Scientist: How does a small protein grip a site that mixes exposed backbone and small nonpolar patches with many arginines and histidines? That is the problem posed by this amidohydrolase-related domain-containing protein from Alphaproteobacteria.

The target sequence is: MIVDAQIHIWEADRPDRRWPASGAEGRTAVPQRAIPLSAAEALGEMDAAGVERAIIVPPSWEGDRNDVALQAAADYPERFAVMGRIAPGPALLDKLPTWRQQPGMLGARLILSDGDPRVAEGPDHPFWHAAAAVRLPLMLAPSGKMPLLTAIARNHPALPIIVDHMGARVHRKGGEAFAQIEDVLALGNLANVAVKATCLPDYSALQHPWADVAPYVERLFQRFGAERLFWGSDLSRLPCPYPLLVETFRSGFSWLRGRDRDLVMGGGIRAWLDWR

The starting minibinder, 93 residues long, is: MSELEILFASIERLYAKAERVVERIENGDDDDDDDDDDDDDDDITLEDLRRLADRYAEELDAEVRRTGDSDSSEVQRAREQLQVVMILAELYS

Co-folded model of the target and the binder:
């Protein structure tokens, strides 16, 4: 069973469902493509590539909302699950004990943004303790803040953490994208840390087979093992056909075979997130 | 909403983002130390904006062909906005 660790689906910015105005200009995320990627289109891409399941991560440009993702998981419960957005605010900690009781919800995804009070207060913010207490799985996009991510992981060994996008710097290519790879590899000593091998083609300055960045995936595999490295796409940003990416992991890496491939391409993340 | 209206809104958002990135380049000398700790969208480069503008232009052209619409003033404005993004990325590259 092949499971994509991250896709985005979203709906248009329309009068009855406005995307939030950014607080400061220049911080508004732009969508990865102008036409939204629907659940139906995602299913079509998945079916053509032989992908049985995908984890929907709601995109930042719609704001801190999970309605589109949760509806897709309700409509297609055998195909989609959600790593949802969870905004800071007065009721934040009260949500955590029942978070995974929302149908299709497996955990939360956070971008370690400068403006987030959980980031500003650092690794001792009550949110990290509360999430660890209920063992809520988190996907963390480091945004270059690898020292903070490391401190969170070390201070909270009961907190399951997935490092997003191999800890690579989005909007960079090749070695510049992977400038913090040593910080990510060091996390391999921590049993509560896994890595999501997502966006790989987008980090390459080369054509397939992405020889400038593919070796970083092998290094992460050797360090974390097949049970703690999870394949995914970030489908709406891919610079290549979805089937080409899927086939590259299925048969294009000599070091990724048999049971290890089955784990990296689905079994591992299903076990990590308890997605039966 | 029609897909053209969605495209126009997305293109305006991209255009506004490009203007902000250029404004930071021109005005951010004093505060431009190592800013790689910002969130993913604050790290967007002019080359990334060029790639998005190319992708949005392809989507716009495909939708115009699909609907058979003649070039409206809204389509022309959207094309001009994308062209400005591409020019800004070239000028500051």
């Amino acid at each position: 069973m092949i499971v994509d660790a991250q896709i985005h689906i979203w709906e248009a910015d329309r009068p009855d469902r406005r995307w939030p105005a950014s607080g400061a200009e220049g911080r508004t995320a732009v969508p990865q493509r102008a036409i939204p990627l629907s659940a139906a289109e995602a299913l079509g891409e998945m079916d053509a590539a032989g992908v049985e399941r995908a984890i929907i991560v709601p995109p930042s440009w719609e704001g801190d909302r999970n309605d589109v993702a949760l509806q897709a998981a309700a409509d297609y419960p055998e195909r989609f699950a959600v790593m949802g957005r969870i905004a800071p605010g007065p009721a934040l900690l009260d949500k955590l004990p029942t978070w995974r009781q929302q149908p299709g919800m497996l955990g939360a995804r956070l971008i370690l943004s400068d403006g987030d009070p959980r980031v500003a207060e650092g690794p001792d913010h009550p949110f990290w303790h509360a999430a660890a207490a209920v063992r809520l799985p988190l996907m963390l996009a480091p945004s270059g803040k690898m020292p903070l991510l490391t401190a969170i992981a070390r201070n909270h060994p009961a907190l399951p953490i997935i490092v997003d996008h191999m800890g690579a710097r989005v909007h960079r290519k090749g070695g510049e994208a992977f400038a913090q790879i040593e910080d990510v590899l060091a996390l391999g000593n921590l049993a509560n840390v896994a890595v999501k091998a997502t966006c790989l083609p987008d980090y390459s300055a080369l054509q397939h087979p992405w020889a400038d960045v593919a070796p970083y995936v092998e290094r992460l595999f050797q360090r974390f093992g097949a049970e703690r490295l999870f394949w995914g796409s970030d489908l709406s940003r891919l610079p290549c056909p979805y089937p080409l990416l899927v086939e590259t992991f299925r048969s294009g890496f000599s070091w990724l075979r048999g049971r290890d491939r089955d784990l990296v391409m689905g079994g591992g993340i299903r076990a990590w997130l308890d997605w039966r | 909403m029609s897909e053209l209206e969605i495209l126009f809104a997305s293109i305006e958002r991209l255009y506004a983002k490009a203007e902000r990135v250029v404004e930071r380049i021109e005005n951010g000398d004093d505060d431009d130390d190592d800013d790689d700790d910002d969130d993913d969208d604050d790290d967007i480069t002019l080359e990334d904006l060029r790639r998005l503008a190319d992708r949005y232009a392809e989507e716009l052209d495909a939708e115009v062909r699909r609907t058979g619409d003649s070039d409206s003033s809204e389509v022309q404005r959207a094309r001009e906005q994308l062209q400005v993004v591409m020019i800004l990325a070239e000028l500051y590259s």

Colleague: Every structure and outcome here is a computed prediction, and none is confirmed by experiment. The binder meets the target with two helices and the aspartate-rich loop between them. Each variant mutates the best binder so far, the parent sequence, and is compared with it.

Scientist: Take arginine 13 to valine, with aspartates 40 and 42 to glutamate. Arg13 pairs with target Asp13 and lies against Trp19 and Val30, Asp40 contacts target Val170 and His171, and Asp42 grazes target Gly26.

Colleague: The set is predicted to be neutral, so the parent sequence stays. Val13 keeps only target Trp19, while Glu40 reaches target Ile111 and forms a salt bridge with Arg237. One ion pair may compensate for the other.

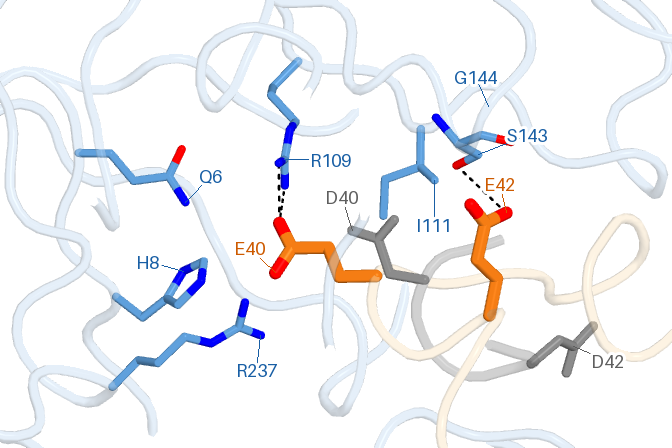
Aspartates 40 and 42 to glutamate, with old side chains gray, new ones orange, and target residues including Ile111 and Arg237 blue. These views use one predicted model apiece and draw its polar contacts as dashes; only those that persist from model to model count as bonds in the text.

Scientist: What about glutamate 3 to leucine and arginine 55 to tyrosine? Glu3 touches target Ile35. Arg55, in the second helix, hydrogen-bonds to the target backbone at Gln32, Ser236 and Leu238.

Colleague: That is predicted to be strongly deleterious. No reliable binding arrangement emerges. Tyrosine cannot reproduce arginine's spread of hydrogen-bond donors, a plausible cause, though Leu3 may contribute.

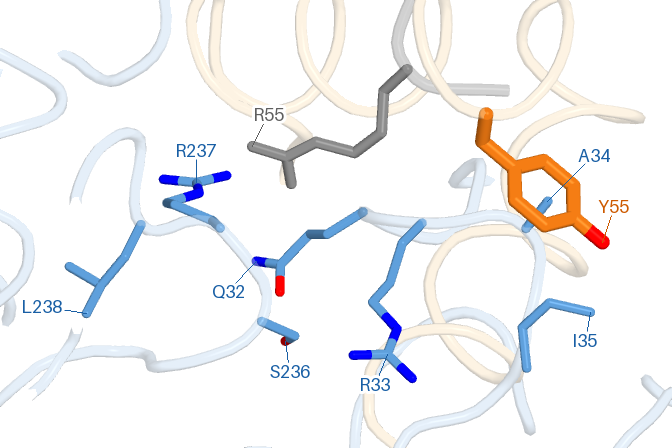
Arginine 55 to tyrosine, superimposed on the parent pose near target Gln32, Ser236 and Leu238.

Scientist: In the first helix, consider leucine 7 to isoleucine and tyrosine 15 to glutamate. Leu7 rests on target Ile35, and Tyr15 has no lasting contact.

Colleague: This pair is predicted to be beneficial, and the variant becomes the parent sequence. Ile7 covers target Ala34 as well as Ile35, while Glu15 stays off the interface. Isoleucine's branching may fit this patch better, but the two effects cannot be separated.

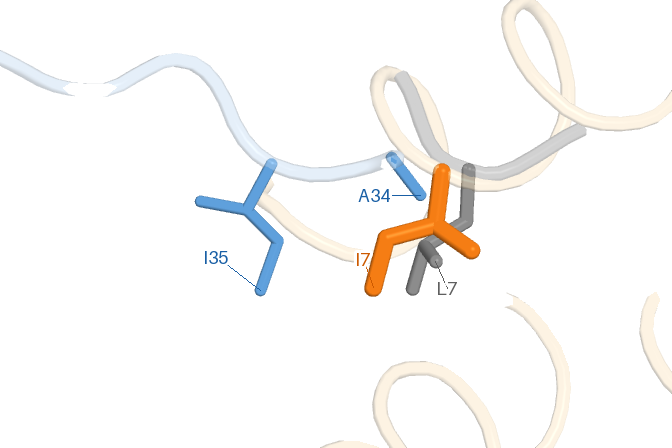
Leucine 7 to isoleucine beside target Ala34 and Ile35.

Scientist: And aspartate 43 to glutamate with arginine 55 to leucine? Asp43 pairs with target Arg169, while Arg55 now lies against target Arg33 and Arg237 and bonds to the Ser236 backbone.

Colleague: The prediction is strongly deleterious, with the binder's placement left uncertain. Leucine's side chain cannot hydrogen-bond, so losing arginine's polar reach could explain both replacements at 55, although neither comes alone.

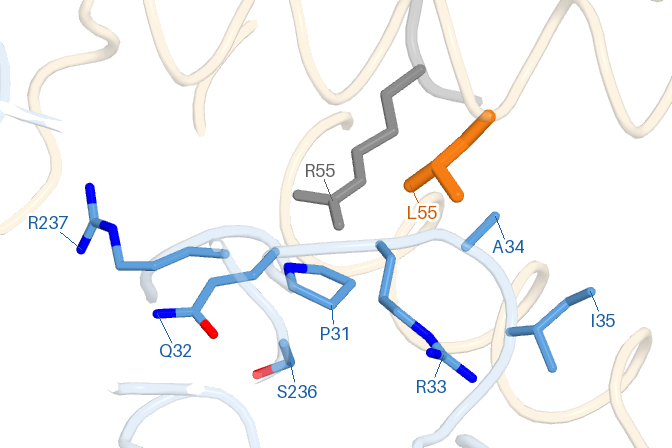
Arginine 55 to leucine, superimposed on the parent pose near target Arg33, Ser236 and Arg237.

Scientist: In the loop, take aspartate 34 to glutamate and aspartates 36 and 41 to glycine. Only Asp41 has a steady partner, target Ala29.

Colleague: Together they are predicted to be beneficial, and all three enter the parent sequence. Glu34 meets target Arg27, and the Gly41 backbone bonds to target Ser143. Binder Asp38 and Asp39 gain hydrogen bonds to target His171 and His8, respectively. Glycine allows backbone angles that other residues resist, which may let the loop settle into the site.

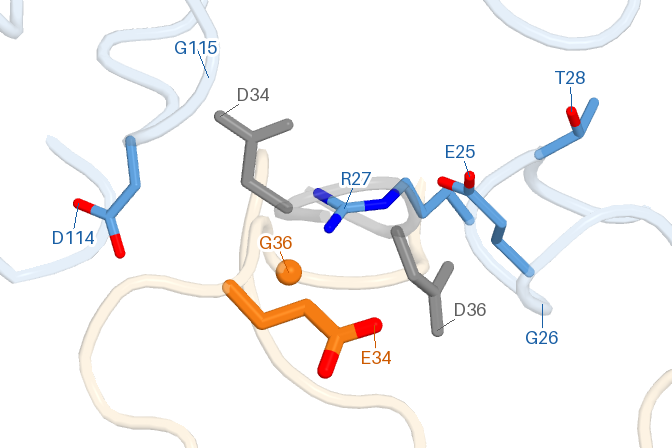
Aspartate 34 to glutamate and aspartate 36 to glycine near target Arg27 and Asp114.

Scientist: How do glutamate 23 to alanine and aspartate 43 to asparagine fare? Glu23 lacks a steady partner, and Asp43 now only brushes target His171 and Arg172.

Colleague: They are predicted to be neutral and are not kept. Asn43 brushes the same residues and Ala23 makes no stable contact, suggesting that neither charge matters much here.

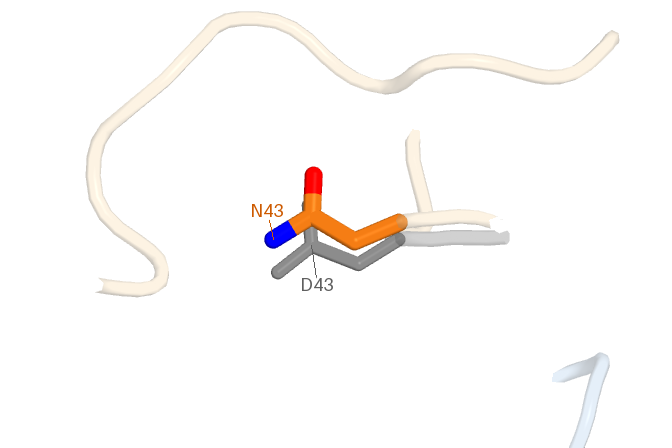
Aspartate 43 to asparagine, with no target residue near enough to show.

Scientist: Consider alanine 9 to glutamine, aspartate 42 to asparagine and aspartate 69 to leucine. Only Asp42 engages the target, through a salt bridge to Arg169 and a hydrogen bond to the Val170 backbone.

Colleague: The predicted effect is neutral, leaving the parent sequence unchanged. Asn42 merely rests on target Val170, but binder Gln9 and Arg13 both gain polar contacts with target Asp13. Gains on the helix may offset losses in the loop.

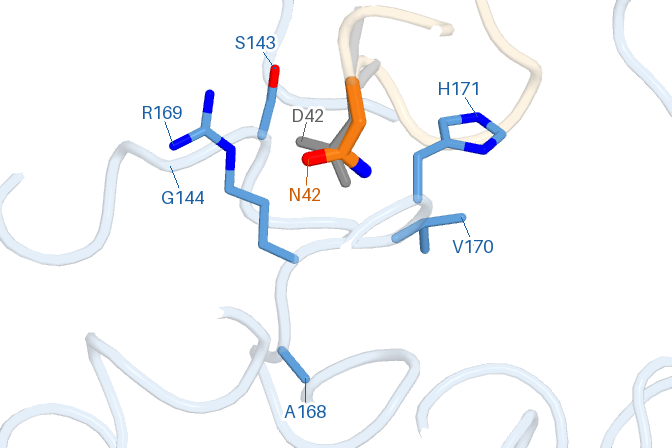
Aspartate 42 to asparagine beside target Arg169 and Val170.

Scientist: What of lysine 17 to serine, glutamate 34 to aspartate and glutamate 59 to aspartate? Lys17 touches target Val30, and Glu34 target Arg27. Glu59, in the second helix, lies along target Arg33 to Ile35, bonding to the Ala34 and Ile35 backbone.

Colleague: This variant is predicted to be deleterious. Asp59 keeps the hydrogen bonds but loses target Arg33, Asp34 loses its partner, and Ser17 hardly reaches the surface. All three are shorter, so lost reach is a reasonable inference.

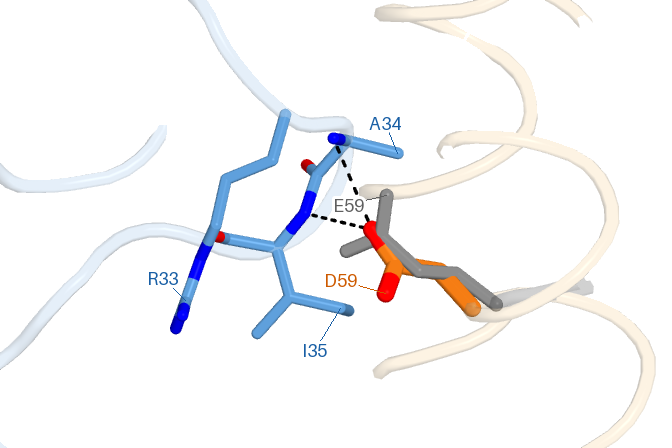
Glutamate 59 to aspartate beside target Arg33, Ala34 and Ile35.

Scientist: Now take arginine 24 to methionine and aspartate 32 to asparagine. Arg24 skims target Gly26, and Asp32 has no regular contact.

Colleague: They are predicted to be strongly deleterious. Met24 lies against target Arg27, and binder Glu59 loses its packing against target Ile35, but other contacts appear. These changes do not explain so large a drop.

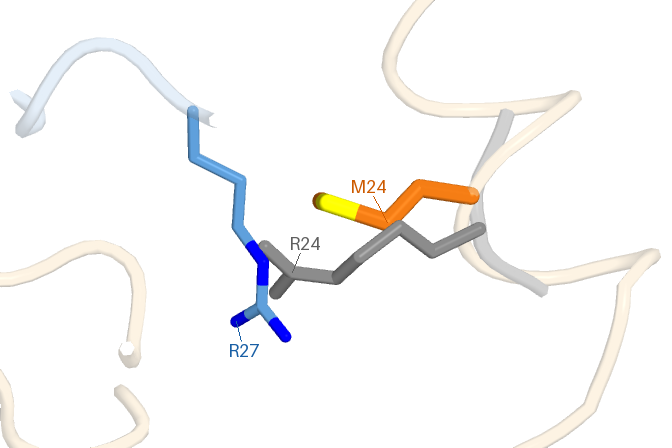
Arginine 24 to methionine near target Arg27, with the parent overlaid on the new pose.

Scientist: What about arginine 13 to tyrosine, with glutamates 34 and 59 to tryptophan? Arg13 contacts target Trp19 and the Pro20 backbone, Glu34 touches target Arg27, and Glu59 holds the target backbone at Ala34 and Ile35.

Colleague: A strongly deleterious effect is predicted. The binder sits differently, with Tyr13 along target Val30 to Ala34, Trp34 near target Ser143 and Arg169, and Trp59 without a steady partner. The new aromatic contacts apparently cannot replace the original arrangement.

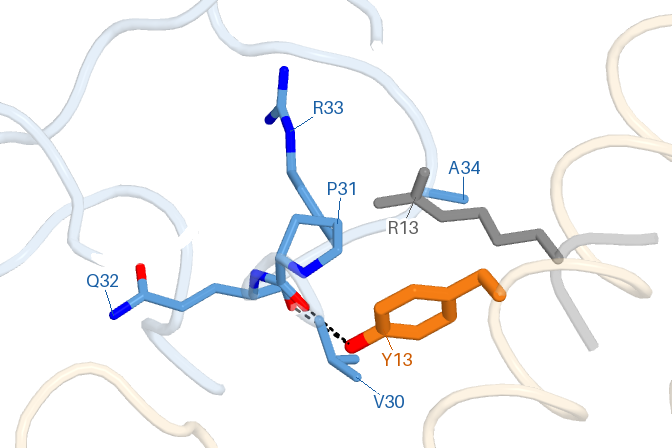
Arginine 13 to tyrosine along target Val30 to Ala34, with the parent overlaid on the new pose.

Scientist: And methionine 1 to glutamine with aspartate 37 to serine? Met1 leans on target Arg14, while Asp37 grazes target Arg27 to Ala29.

Colleague: That is predicted to be neutral and is not carried forward. Gln1 loses the contact, Ser37 stays marginal, and binder Glu34 picks up target Ser113 and Asp114. Neither original side chain seems essential.

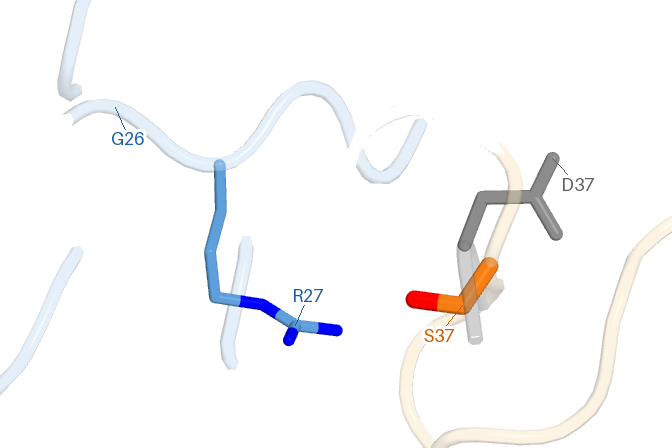
Aspartate 37 to serine near target Gly26 and Arg27.

Scientist: Consider glutamate 3 to arginine and aspartate 38 to glutamine. Glu3 scarcely reaches target Ile35, whereas Asp38 bonds to target His171 and pairs with Arg237.

Colleague: The prediction is neutral, so the parent sequence stands. Gln38 gives up both polar links but rests against target Ala29 and His171 and bonds to the Val30 backbone. Arg3 settles on target Ile35. These contacts may make up for the lost ion pair.

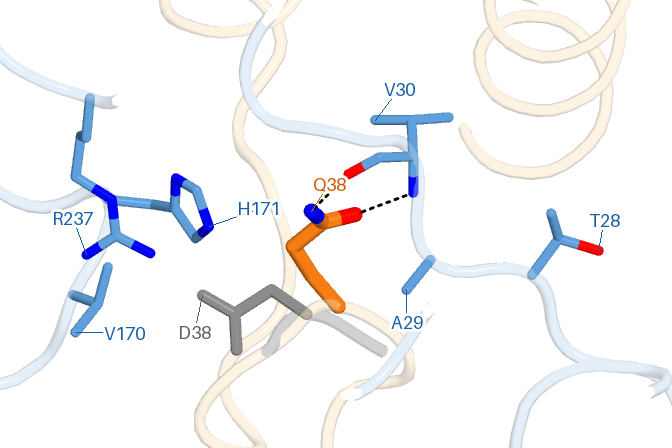
Aspartate 38 to glutamine among target Ala29, Val30, His171 and Arg237.

Scientist: What happens with aspartate 42 to histidine, leucine 52 to asparagine and glutamate 59 to tryptophan? On the target, the old residues contact Arg169 and Val170, Gln32, and Arg33 to Ile35, respectively.

Colleague: The combination is predicted to be strongly deleterious. His42 moves to target His171, Asn52 loses target Gln32, and Trp59 lies on target Ile35 and Pro36 without the backbone bonds. Disturbing several attachments at once probably accounts for it.

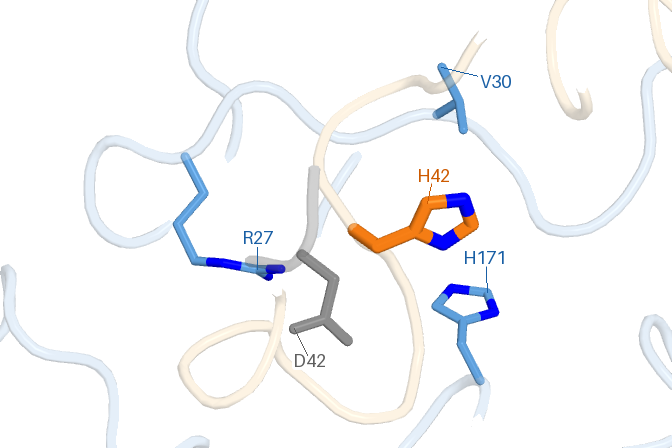
Aspartate 42 to histidine near target Arg27, Val30 and His171, with the parent overlaid on the new pose.

Scientist: Take glycine 41 to aspartate and isoleucine 44 to leucine. The Gly41 backbone bonds to target Ser143, and Ile44 sits against target His171.

Colleague: These are predicted to be deleterious. Leu44 keeps its partner, but Asp41 bonds to the target's Val30 backbone and the binder shifts. Its Asp38 and Asp39 lose their bonds to target His171 and His8. A side chain at 41 may unseat the loop.

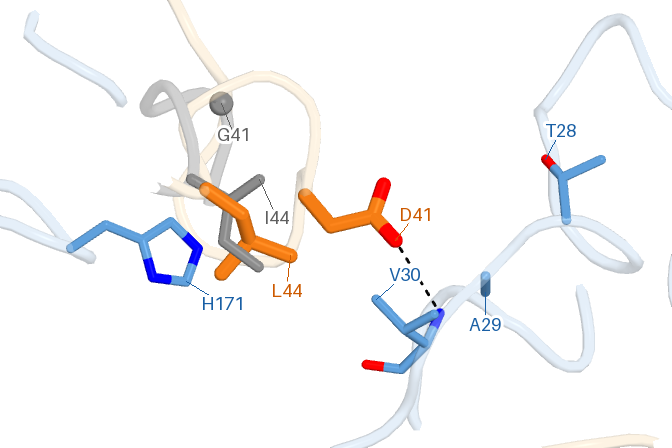
Glycine 41 to aspartate and isoleucine 44 to leucine near target Val30 and His171, with the parent overlaid on the new pose.

Scientist: How about glycine 41 to threonine and glutamate 59 to alanine? Gly41 bonds to target Ser143, and Glu59 to target Ala34 and Ile35.

Colleague: The predicted outcome is deleterious. Both new residues only skim the target, the pose moves, and binder Asp38 again loses target His171. That fits a preference for glycine at 41, though the missing Glu59 bonds could also be responsible.

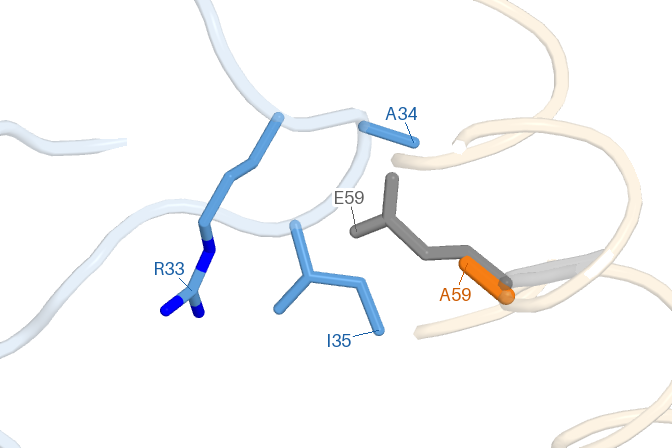
Glutamate 59 to alanine beside target Arg33, Ala34 and Ile35.

Scientist: Consider methionine 1 to tryptophan, aspartate 33 to glutamate and glutamate 59 to arginine. Met1 touches target Arg14, Asp33 brushes target Asp114, and Glu59 has those backbone bonds.

Colleague: This set is predicted to be deleterious. Trp1 spreads over target Asp13 to Pro15, and Arg59 touches target Ala34 and Ile35 without hydrogen-bonding. A carboxylate can accept bonds from backbone NH groups and arginine's side chain cannot, which may outweigh the added packing.

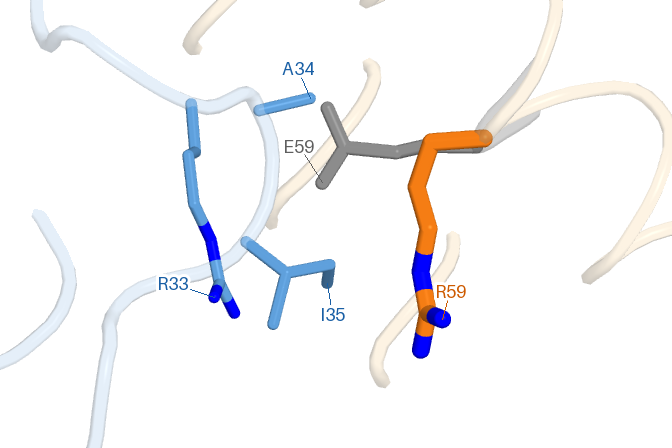
Glutamate 59 to arginine beside target Arg33, Ala34 and Ile35.

Scientist: And aspartate 38 to glutamine with glutamate 59 to tryptophan? Asp38 holds target His171 and Arg237, and Glu59 the target's Arg33 to Ile35 stretch.

Colleague: The pair is predicted to be strongly deleterious. Trp59 touches target Arg33 and Ala34 without hydrogen bonds, Gln38 makes only glancing contacts, and the binder shifts, breaking bonds from its Asp39 and Asp40. Since Gln38 is tolerated alongside Arg3, tryptophan is the likelier cause.

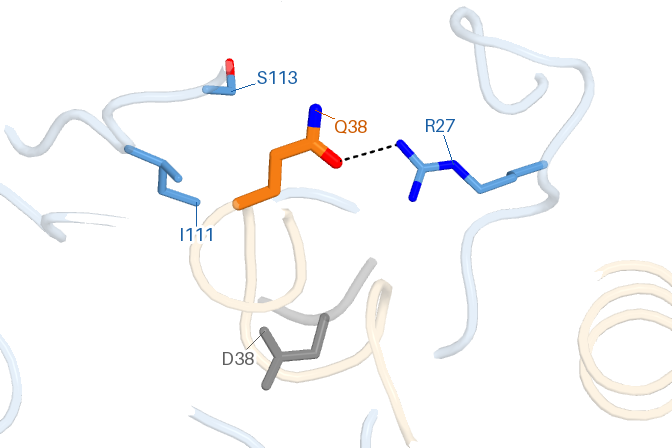
Aspartate 38 to glutamine near target Arg27, Ile111 and Ser113, with the parent overlaid on the new pose.

Scientist: Which design is best overall?

Colleague: The one carrying Ile7, Glu15, Glu34, Gly36 and Gly41, which is predicted to bind better than the start: MSELEIIFASIERLEAKAERVVERIENGDDDDDEDGDDDDGDDITLEDLRRLADRYAEELDAEVRRTGDSDSSEVQRAREQLQVVMILAELYS

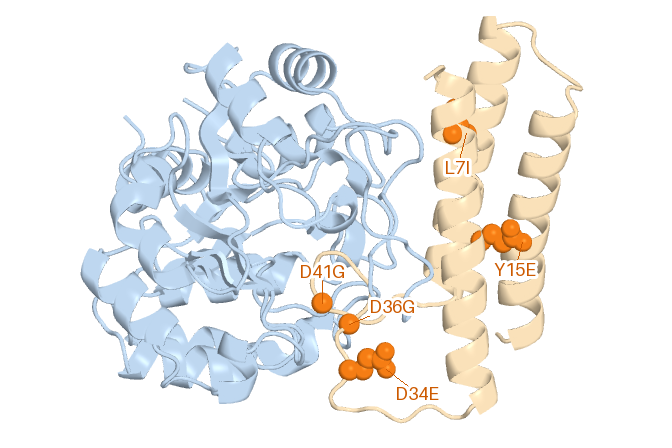
The final complex, with the target pale blue, the binder pale orange and side chains differing from the start as orange spheres.

Scientist: So what does this target want from a binder?

Colleague: The predictions favor an acidic loop seated among the target's arginines and histidines, apparently helped by glycine at 41. Binder Asp39 and Asp40 pair with target Arg109, and Asp40 also with Arg237, though neither is mutated in that arrangement. The charges at 38 and 42 appear dispensable when other contacts compensate.

On the helices, the models place Ile7, Ser10 and Tyr56 against target Ala34 and its neighbors. They favor a long hydrogen-bond donor, arginine, at 55, and glutamate at 59 for its reach and its bonds to exposed backbone. Because mutations always come in groups, these assignments remain inferences. The predictions argue against a side chain at 41, leucine or tyrosine at 55, and a shorter, positive or especially a bulky aromatic residue at 59.